Q: What surface of the target does the binder cover?

A: The target is a 4-hydroxybenzoyl-CoA thioesterase from Betaproteobacteria. The binder, a 90-residue minibinder, pairs with an exposed strand edge and lays helices over the largely hydrophobic surface beside it. All structures and binding effects here are computed, not measured.

Q: These are the starting sequences.

Target: MDAKPDHCFEREVLVRFAHCDPAGIVFFPQYLVLFNGLVEDWFNDGLGIGYAHFVGERRCGLPIVKLDCEFKAPSRMGERLMLSLSVSRVGNSSITLQLRASAGGELRVLSTQVLVTTSLDSNKAIAIPEDLRRLL

Binder: GFNIDFSKLSIEELEDLAEELRDPFGPFMTMNGRGQNSLMFLAELHESLQQGELSEEEAEEIKKELVEKYEAMDKALEAIIEDWEEEEEN

Structure prediction before any mutation:
């Protein structure tokens, strides 16, 4: 059975010292860094589109143009977070993602992000490339 | 939206800002990509300054590199966000 990327892609991450304030609680902007890593993992491992190749060779970008983020509960050093990503909307040049961080079934962070596919040469929006669109 | 011009703040001011923004419970935030870049700048600076004992000069070099990185990202993003926001209003 071919494992096709679906609307939910997940990765577990360890909350490390470097993510945390002196009380051992995740400094909340670190979640945005973690979510960016999840998007890259999704490209590489979920979609099978090499992210470095997408940016460096194809000269495509995925800037975030809008995001909502709700920080529901703290995460602590040493916890293992499940990060998850699903696609909730596909436009002509935009992709809307639902991103979550949870531990033990408890939701810690919920975020909605709108990404726009761009040319890194012109810095303008482009239609979602067809190979990417087919996988969404 | 949330947006901070980090090029104008000292490391001490940026650390004070990060401390003021540290709320582990309940902030709901809406921002554009420049606001997100501002938060990521603070996260990367925080992580970098935590990795070991740094001289004042080493900390300033790290800040300088991060400012250059995020200013370039913001510049590339500026027109895209403006076009997106205009389309949303229409």
């Amino acid at each position: 059975m071919d494992a096709k990327p679906d609307h939910c892609f997940e990765r577990e991450v360890l909350v490390r010292f470097a993510h945390c304030d002196p009380a051992g609680i995740v400094f909340f902007p670190q979640y945005l860094v973690l979510f960016n890593g999840l998007v890259e993992d999704w490209f590489n491992d979920g979609l099978g589109i090499g992210y470095a190749h997408f940016v460096g060779e194809r000269r495509c970008g995925l800037p975030i143009v809008k995001l909502d983020c709700e920080f529901k509960a703290p995460s602590r050093m040493g916890e293992r977070l499940m990060l998850s990503l699903s696609v909730s909307r596909v436009g002509n040049s935009s992709i809307t993602l639902q991103l979550r961080a949870s531990a033990g079934g408890e939701l810690r962070v919920l975020s909605t992000q709108v990404l726009v596919t761009t040319s890194l040469d012109s810095n303008k929006a482009i239609a979602i490339p067809e190979d990417l669109r087919r996988l969404l | 939206g949330f947006n901070i011009d980090f090029s104008k703040l000292s490391i001490e001011e940026l650390e004070d800002l990060a401390e003021e923004l540290r709320d582990p419970f309940g902030p709901f935030m809406t921002m554009n990509g420049r606001g997100q870049n501002s938060l990521m700048f603070l996260a990367e600076l925080h992580e970098s300054l935590q990795q070991g004992e740094l001289s004042e000069e080493e900390a300033e070099e790290i800040k300088k590199e991060l400012v250059e990185k995020y200013e370039a990202m913001d510049k590339a993003l500026e027109a895209i966000i403006e076009d997106w926001e205009e389309e949303e209003e229409n």

Each trial alters the parent sequence, the best binder so far. What comes of arginine 22 to lysine with methionine 31 to leucine?

A: The pair ranks worse. Lys22 loses arginine's salt bridge to target Asp21, while Leu31 keeps the backbone hydrogen bond and packing with target Leu67. Their separate effects are unknown.

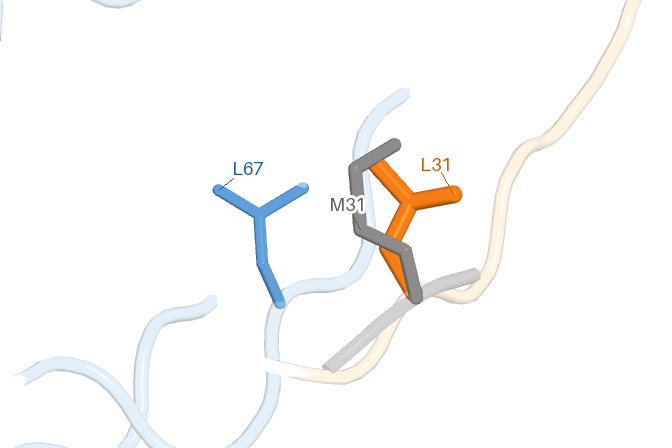
Methionine 31 to leucine beside target Leu67, with the old side chain gray, the new one orange and target residues blue. In every panel, a dashed line is a polar contact in that particular model; the text goes by what most predictions agree on, which may be fewer bonds.

Q: Next, phenylalanine 25 to isoleucine and glycine 33 to tyrosine?

A: These are predicted to diminish binding. Tyr33 gains a backbone hydrogen bond to target Val65, but Ile25 gives up the ring's packing against target Pro74, which may outweigh it.

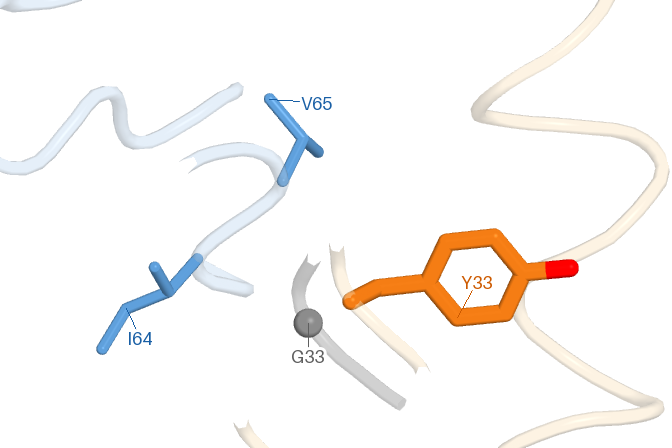
Glycine 33 to tyrosine near target Ile64 and Val65.

Q: And glutamine 36 to glutamate with alanine 43 to lysine?

A: This trial ranks worse. In the binder's second helix, Glu36 still hydrogen-bonds to target Asn36 but stops packing against target Ile64 and Leu67. Lys43 loses alanine's contact with target Pro29 and its backbone bond to target Gln30. Charges may suit this greasy surface poorly.

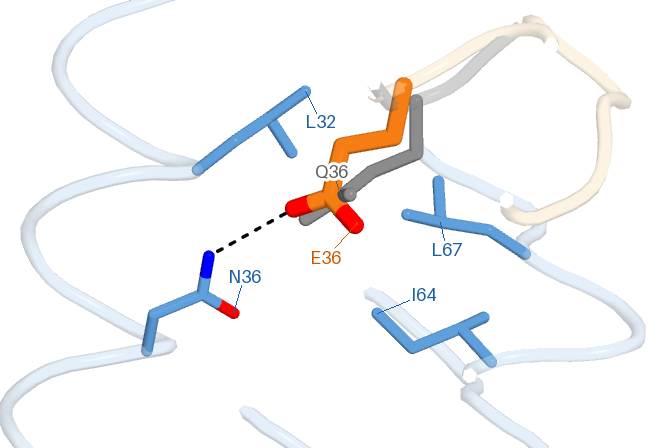
Glutamine 36 to glutamate among target Leu32, Asn36, Ile64 and Leu67.

Q: How about glutamine 36 to tyrosine with glutamate 47 to glutamine?

A: Together they are predicted to boost binding, and both enter the parent sequence. Tyr36 trades the bond to target Asn36 for packing on target Leu32, while retaining Ile64 and Leu67; a ring plausibly suits that hydrophobic cluster. Gln47 stays against target Ala18 and adds a hydrogen bond to target Gln30. Either could supply the gain.

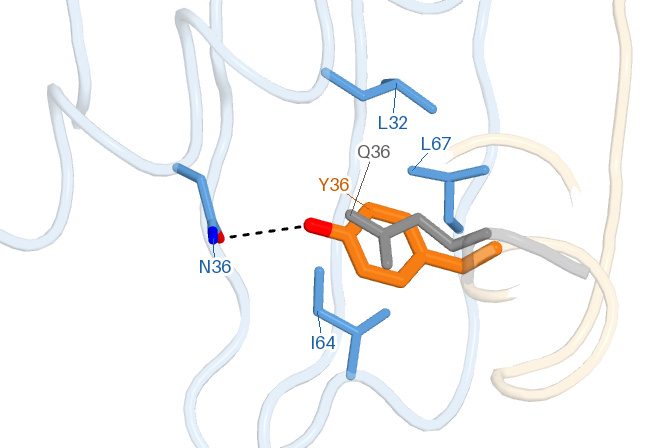
Glutamine 36 to tyrosine among target Leu32, Asn36, Ile64 and Leu67.

Q: What about phenylalanine 28 to tryptophan and leucine 42 to aspartate?

A: The variant ranks far worse, with no reliable placement on the target. In the parent sequence, binder Phe28 lies across the target strand from Asp68 to Glu70, and Leu42 meets target Phe27. Extra bulk at the former or a buried charge at the latter could be responsible.

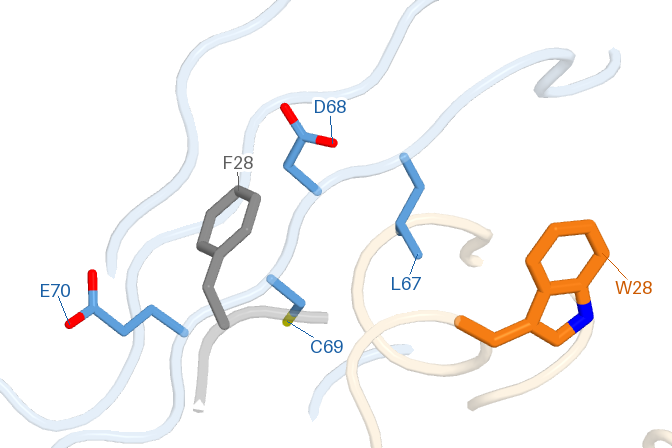
Phenylalanine 28 to tryptophan, overlaid on the earlier pose, with target Leu67, Asp68, Cys69 and Glu70.

Q: Glycine 26 to leucine, plus aspartate 83 to glutamate?

A: The ranking hardly moves, so the parent sequence stays. Leu26 adds packing against target Phe28 and Phe71, but the neighboring binder loop loses contact with target Phe28, Ala73 and Pro74, perhaps cancelling the gain. Glu83 only grazes the target.

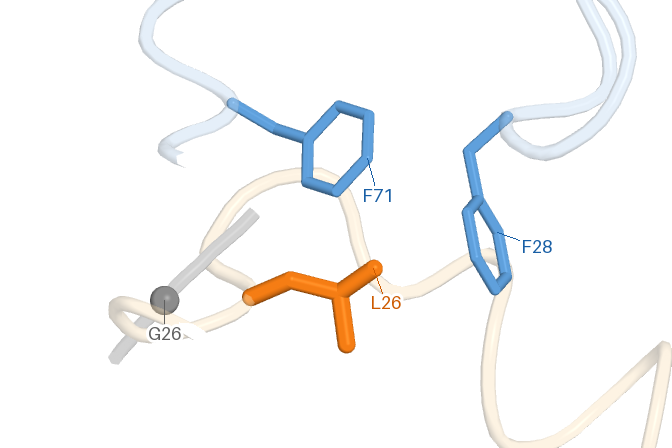
Glycine 26 to leucine beside target Phe28 and Phe71.

Q: What happens with glutamine 50 to leucine and leucine 77 to methionine?

A: Predicted binding is essentially unchanged. Leu50 cannot make glutamine's hydrogen bond to the backbone of target Cys20, and Met77, in the third helix, shifts from target Pro63 to Val65. Binder Arg22 also loses its salt bridge, so neither polar link looks essential.

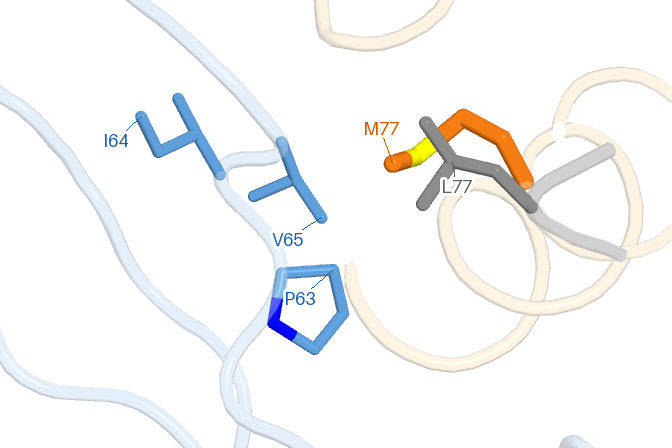
Leucine 77 to methionine near target Pro63, Ile64 and Val65.

Q: Asparagine 32 to lysine with leucine 39 to phenylalanine?

A: Binding is predicted to diminish. Lys32, like asparagine, just brushes the target. Leu39 sits against target Phe28, Pro29 and Leu32; phenylalanine swaps Pro29 for target Phe71, and the binder's loop loses contacts. The ring may fit this spot less well.

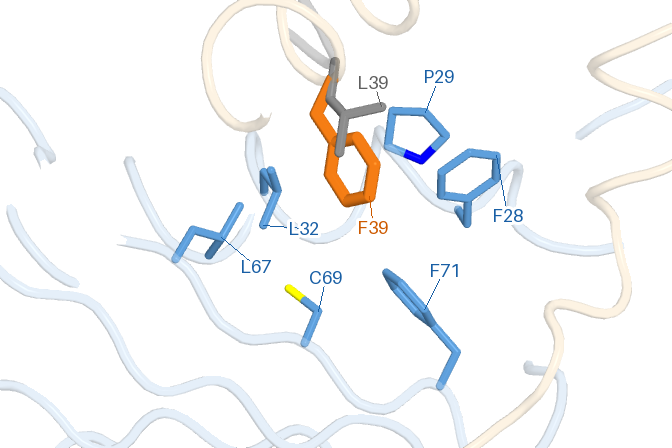
Leucine 39 to phenylalanine among target Phe28, Pro29, Leu32, Leu67, Cys69 and Phe71.

Q: And leucine 39 to aspartate with glutamine 47 to leucine?

A: That ranks far worse, and no dependable complex emerges. Aspartate would put a charge into leucine's hydrophobic seat, a likely cost, though Leu47 also removes the side chain that bonds to target Gln30.

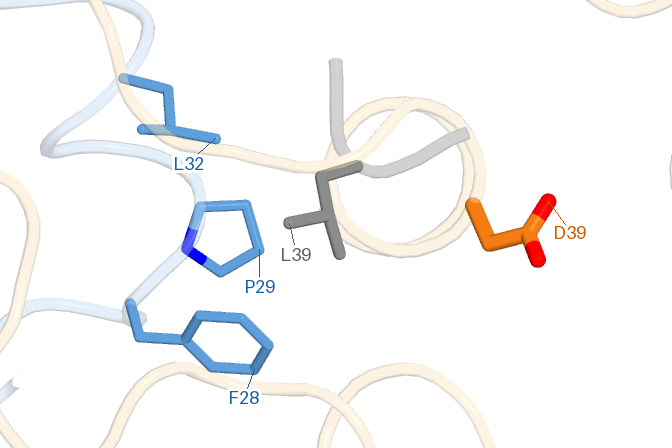
Leucine 39 to aspartate, overlaid on the earlier pose, with target Phe28, Pro29 and Leu32.

Q: How do methionine 40 to tryptophan and glutamine 47 to proline fare?

A: They are predicted to diminish binding sharply. Trp40 keeps methionine's contacts with target Leu32 and Val33 and adds Asn36. Pro47 all but loses target Ala18 and Gln30, and binder His46 loses its own bond to that glutamine. Proline lacks a backbone amide hydrogen and may distort the helix, though tryptophan could contribute.

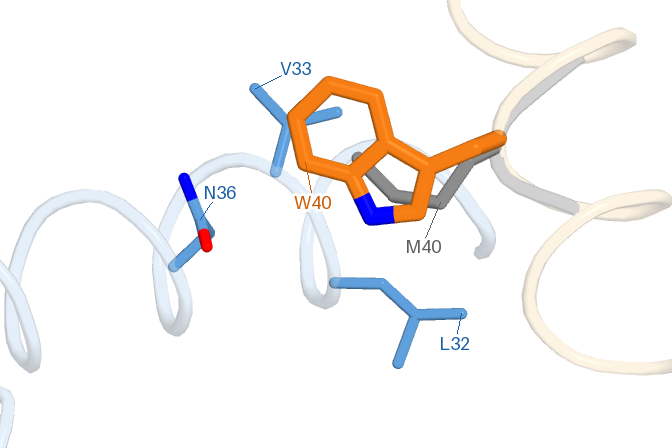
Methionine 40 to tryptophan against target Leu32, Val33 and Asn36.

Q: Arginine 22 to histidine, together with glutamine 47 to arginine?

A: This ranks level with the parent sequence. His22 touches target Asp21 without a salt bridge, and Arg47 only skims target Ala18, Phe27 and Gln30. New packing by binder Leu21 and a backbone bond from binder Pro27 may compensate.

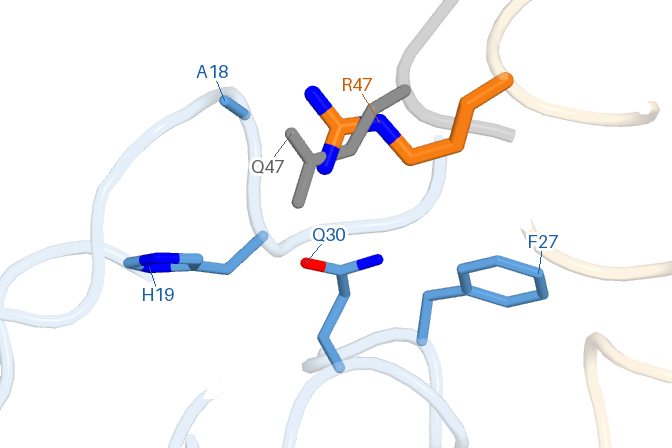
Glutamine 47 to arginine near target Ala18, His19, Phe27 and Gln30.

Q: What of methionine 29 to tyrosine and glutamine 47 to phenylalanine?

A: The combination ranks worse. On the binder's strand, Tyr29 keeps the backbone bond to target Cys69 and packing on target Phe71, but loses target Phe28. Phe47 retains only target Ala18. Either rigid ring may fit less well than the flexible side chain it replaces.

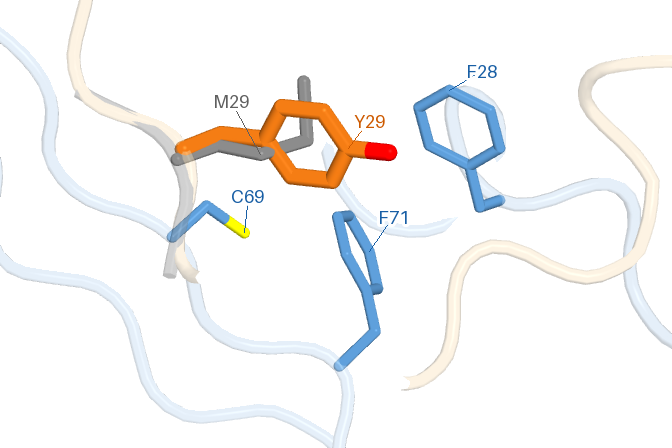
Methionine 29 to tyrosine beside target Phe28, Cys69 and Phe71.

Q: Leucine 21 to glutamate with methionine 31 to phenylalanine?

A: These are predicted to diminish binding greatly, leaving no trustworthy pose. In the parent sequence, Leu21 rests on target Phe28 and Met31 on target Leu67. A charge beside that aromatic ring may be costly, but the replacements cannot be separated.

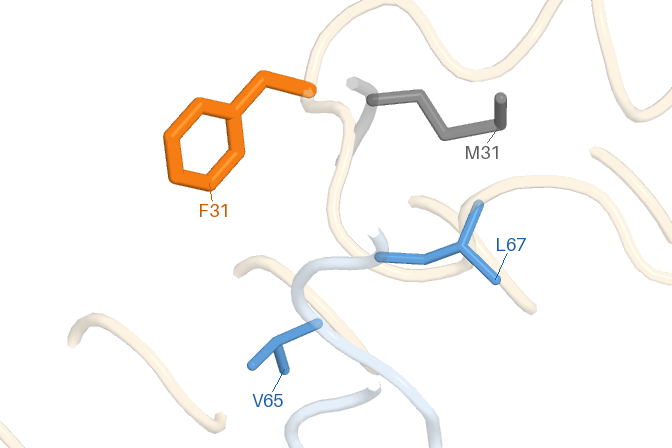
Methionine 31 to phenylalanine, overlaid on the earlier pose, with target Val65 and Leu67.

Q: And glutamine 50 to methionine with leucine 77 to asparagine?

A: No clear change in binding is predicted. Met50 exchanges the bond to target Cys20 for packing on target Phe17, and Asn77 still meets target Pro63. Both positions again seem tolerant.

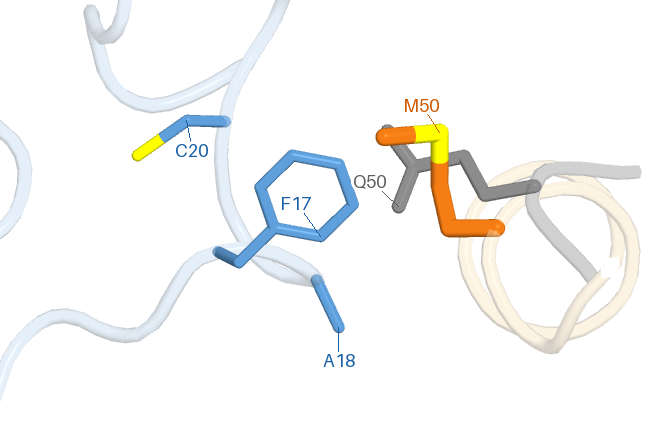
Glutamine 50 to methionine near target Phe17, Ala18 and Cys20.

Q: Methionine 31 to tryptophan and isoleucine 80 to threonine?

A: The result ranks about the same. Trp31 keeps its hold on target Leu67 and reaches target Phe28 and Cys69, while binder Met29 loses its aromatic partners. So bulk alone probably does not explain the result with Phe31. Thr80 still packs on target Val116 and Thr118 and now hydrogen-bonds to the backbone of target Asn123.

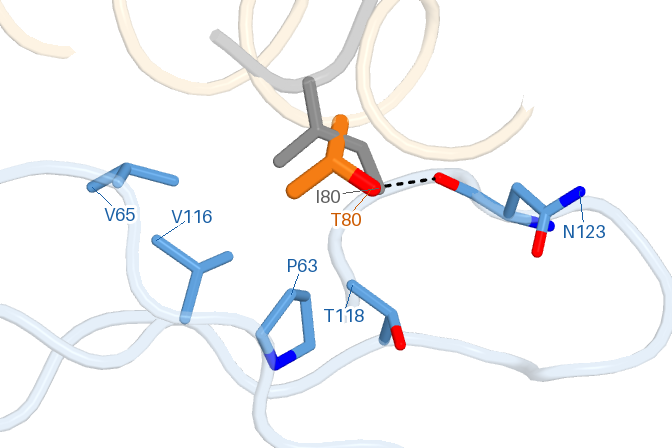
Isoleucine 80 to threonine among target Pro63, Val65, Val116, Thr118 and Asn123.

Q: What about proline 27 to isoleucine with glutamate 88 to glutamine?

A: This pair ranks better, and both replacements join the parent sequence. Pro27 has no steady contact in the previous parent sequence, whereas Ile27 makes a backbone hydrogen bond to target Phe71. Isoleucine favors strands and has the amide hydrogen proline lacks, which may steady the pairing. Position 88 has no lasting target contact either way, though an effect of removing its charge remains possible.

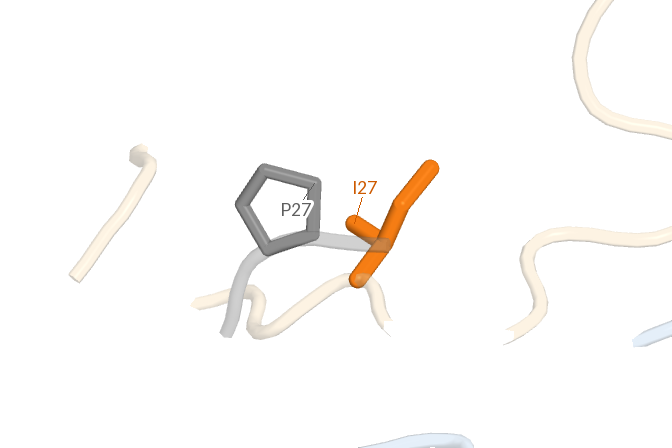
Proline 27 to isoleucine, with no target residue near enough to be drawn.

Q: Phenylalanine 28 to leucine with leucine 39 to glutamine?

A: A large drop puts this far worse in rank, without a credible docked arrangement. Leucine shrinks the side chain lying over target Asp68 and Glu70, while glutamine brings a polar group to the hydrophobic seat at target Phe28, Pro29 and Leu32.

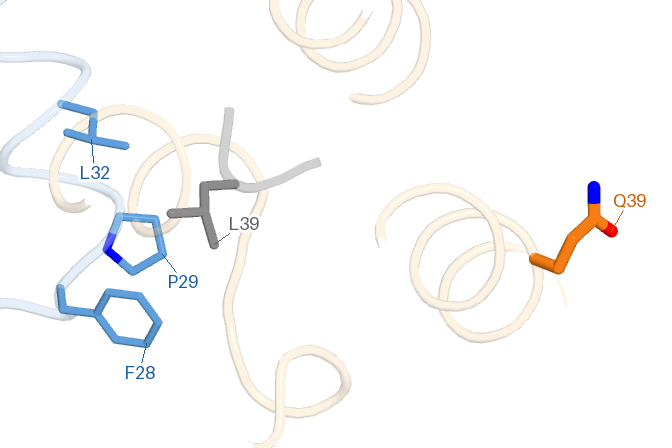
Leucine 39 to glutamine, overlaid on the earlier pose, with target Phe28, Pro29 and Leu32.

Q: And aspartate 23 to serine with phenylalanine 28 to leucine?

A: Predicted binding holds roughly steady. Ser23 drops a faint contact with target Pro74, and Leu28 keeps target Glu70 but not Asp68. Since Leu28 is tolerated here, Gln39 is the likelier cause of the previous trial's loss.

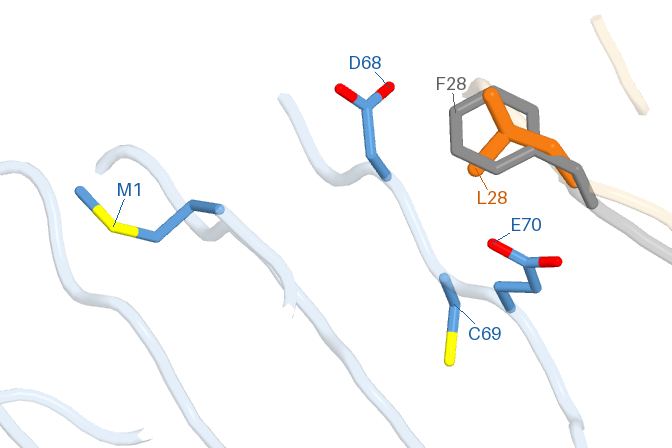
Phenylalanine 28 to leucine near target Met1, Asp68, Cys69 and Glu70.

Q: Leucine 21 to glutamine with phenylalanine 28 to arginine?

A: This ranks alongside the parent sequence. Gln21, like leucine at this stage, scarcely reaches target Phe28. Arg28 replaces ring packing with a salt bridge to target Asp68, apparently a fair exchange over this acidic stretch.

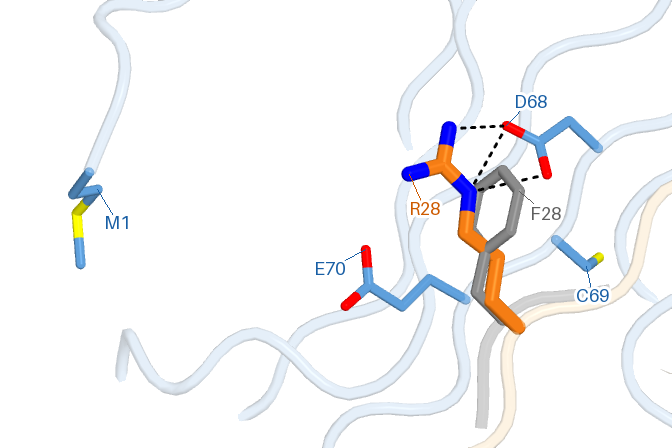
Phenylalanine 28 to arginine near target Met1, Asp68, Cys69 and Glu70.

Q: Which design is best overall?

A: The one carrying glutamine 36 to tyrosine, glutamate 47 to glutamine, proline 27 to isoleucine and glutamate 88 to glutamine. It ranks far better than the start, with a confidently predicted interface.

Final binder: GFNIDFSKLSIEELEDLAEELRDPFGIFMTMNGRGYNSLMFLAELHQSLQQGELSEEEAEEIKKELVEKYEAMDKALEAIIEDWEEEQEN

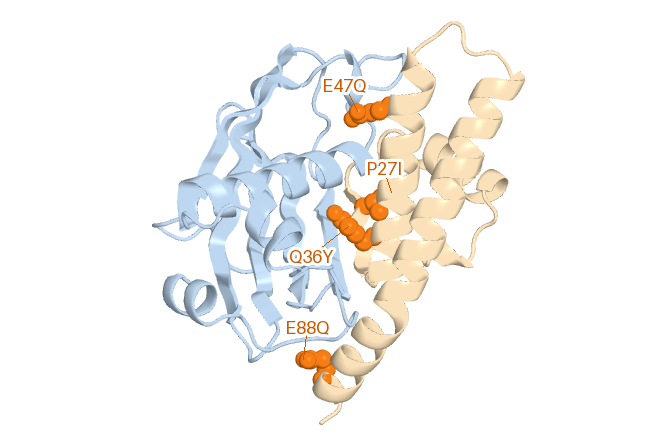
The final complex, with the target pale blue, the binder pale orange and side chains that differ from the start as orange spheres.

Q: What does this target want from a binder?

A: The predictions favor a strand whose backbone pairs with target Val65, Leu67, Cys69 and Phe71, through binder positions 33, 31, 29, 27 and 26, with a strand-friendly residue at 27. Beside it, they favor hydrophobic packing from the second helix: tyrosine at 36, leucine at 39 and 42, and methionine at 40. Binder His46 and Gln47 supply hydrogen bonds to target Gln30, and Ile80 and Trp84 cover the patch around target Val116. Binder positions 28, 50 and 77 accept varied chemistry.

The clearest thing to avoid is a polar or charged residue at binder position 39. Charges at 21, 36, 42 or 43 and proline at 47 are also suspect, though each is seen only alongside another replacement. Extra contacts alone do not ensure a better rank, especially when neighboring residues lose theirs.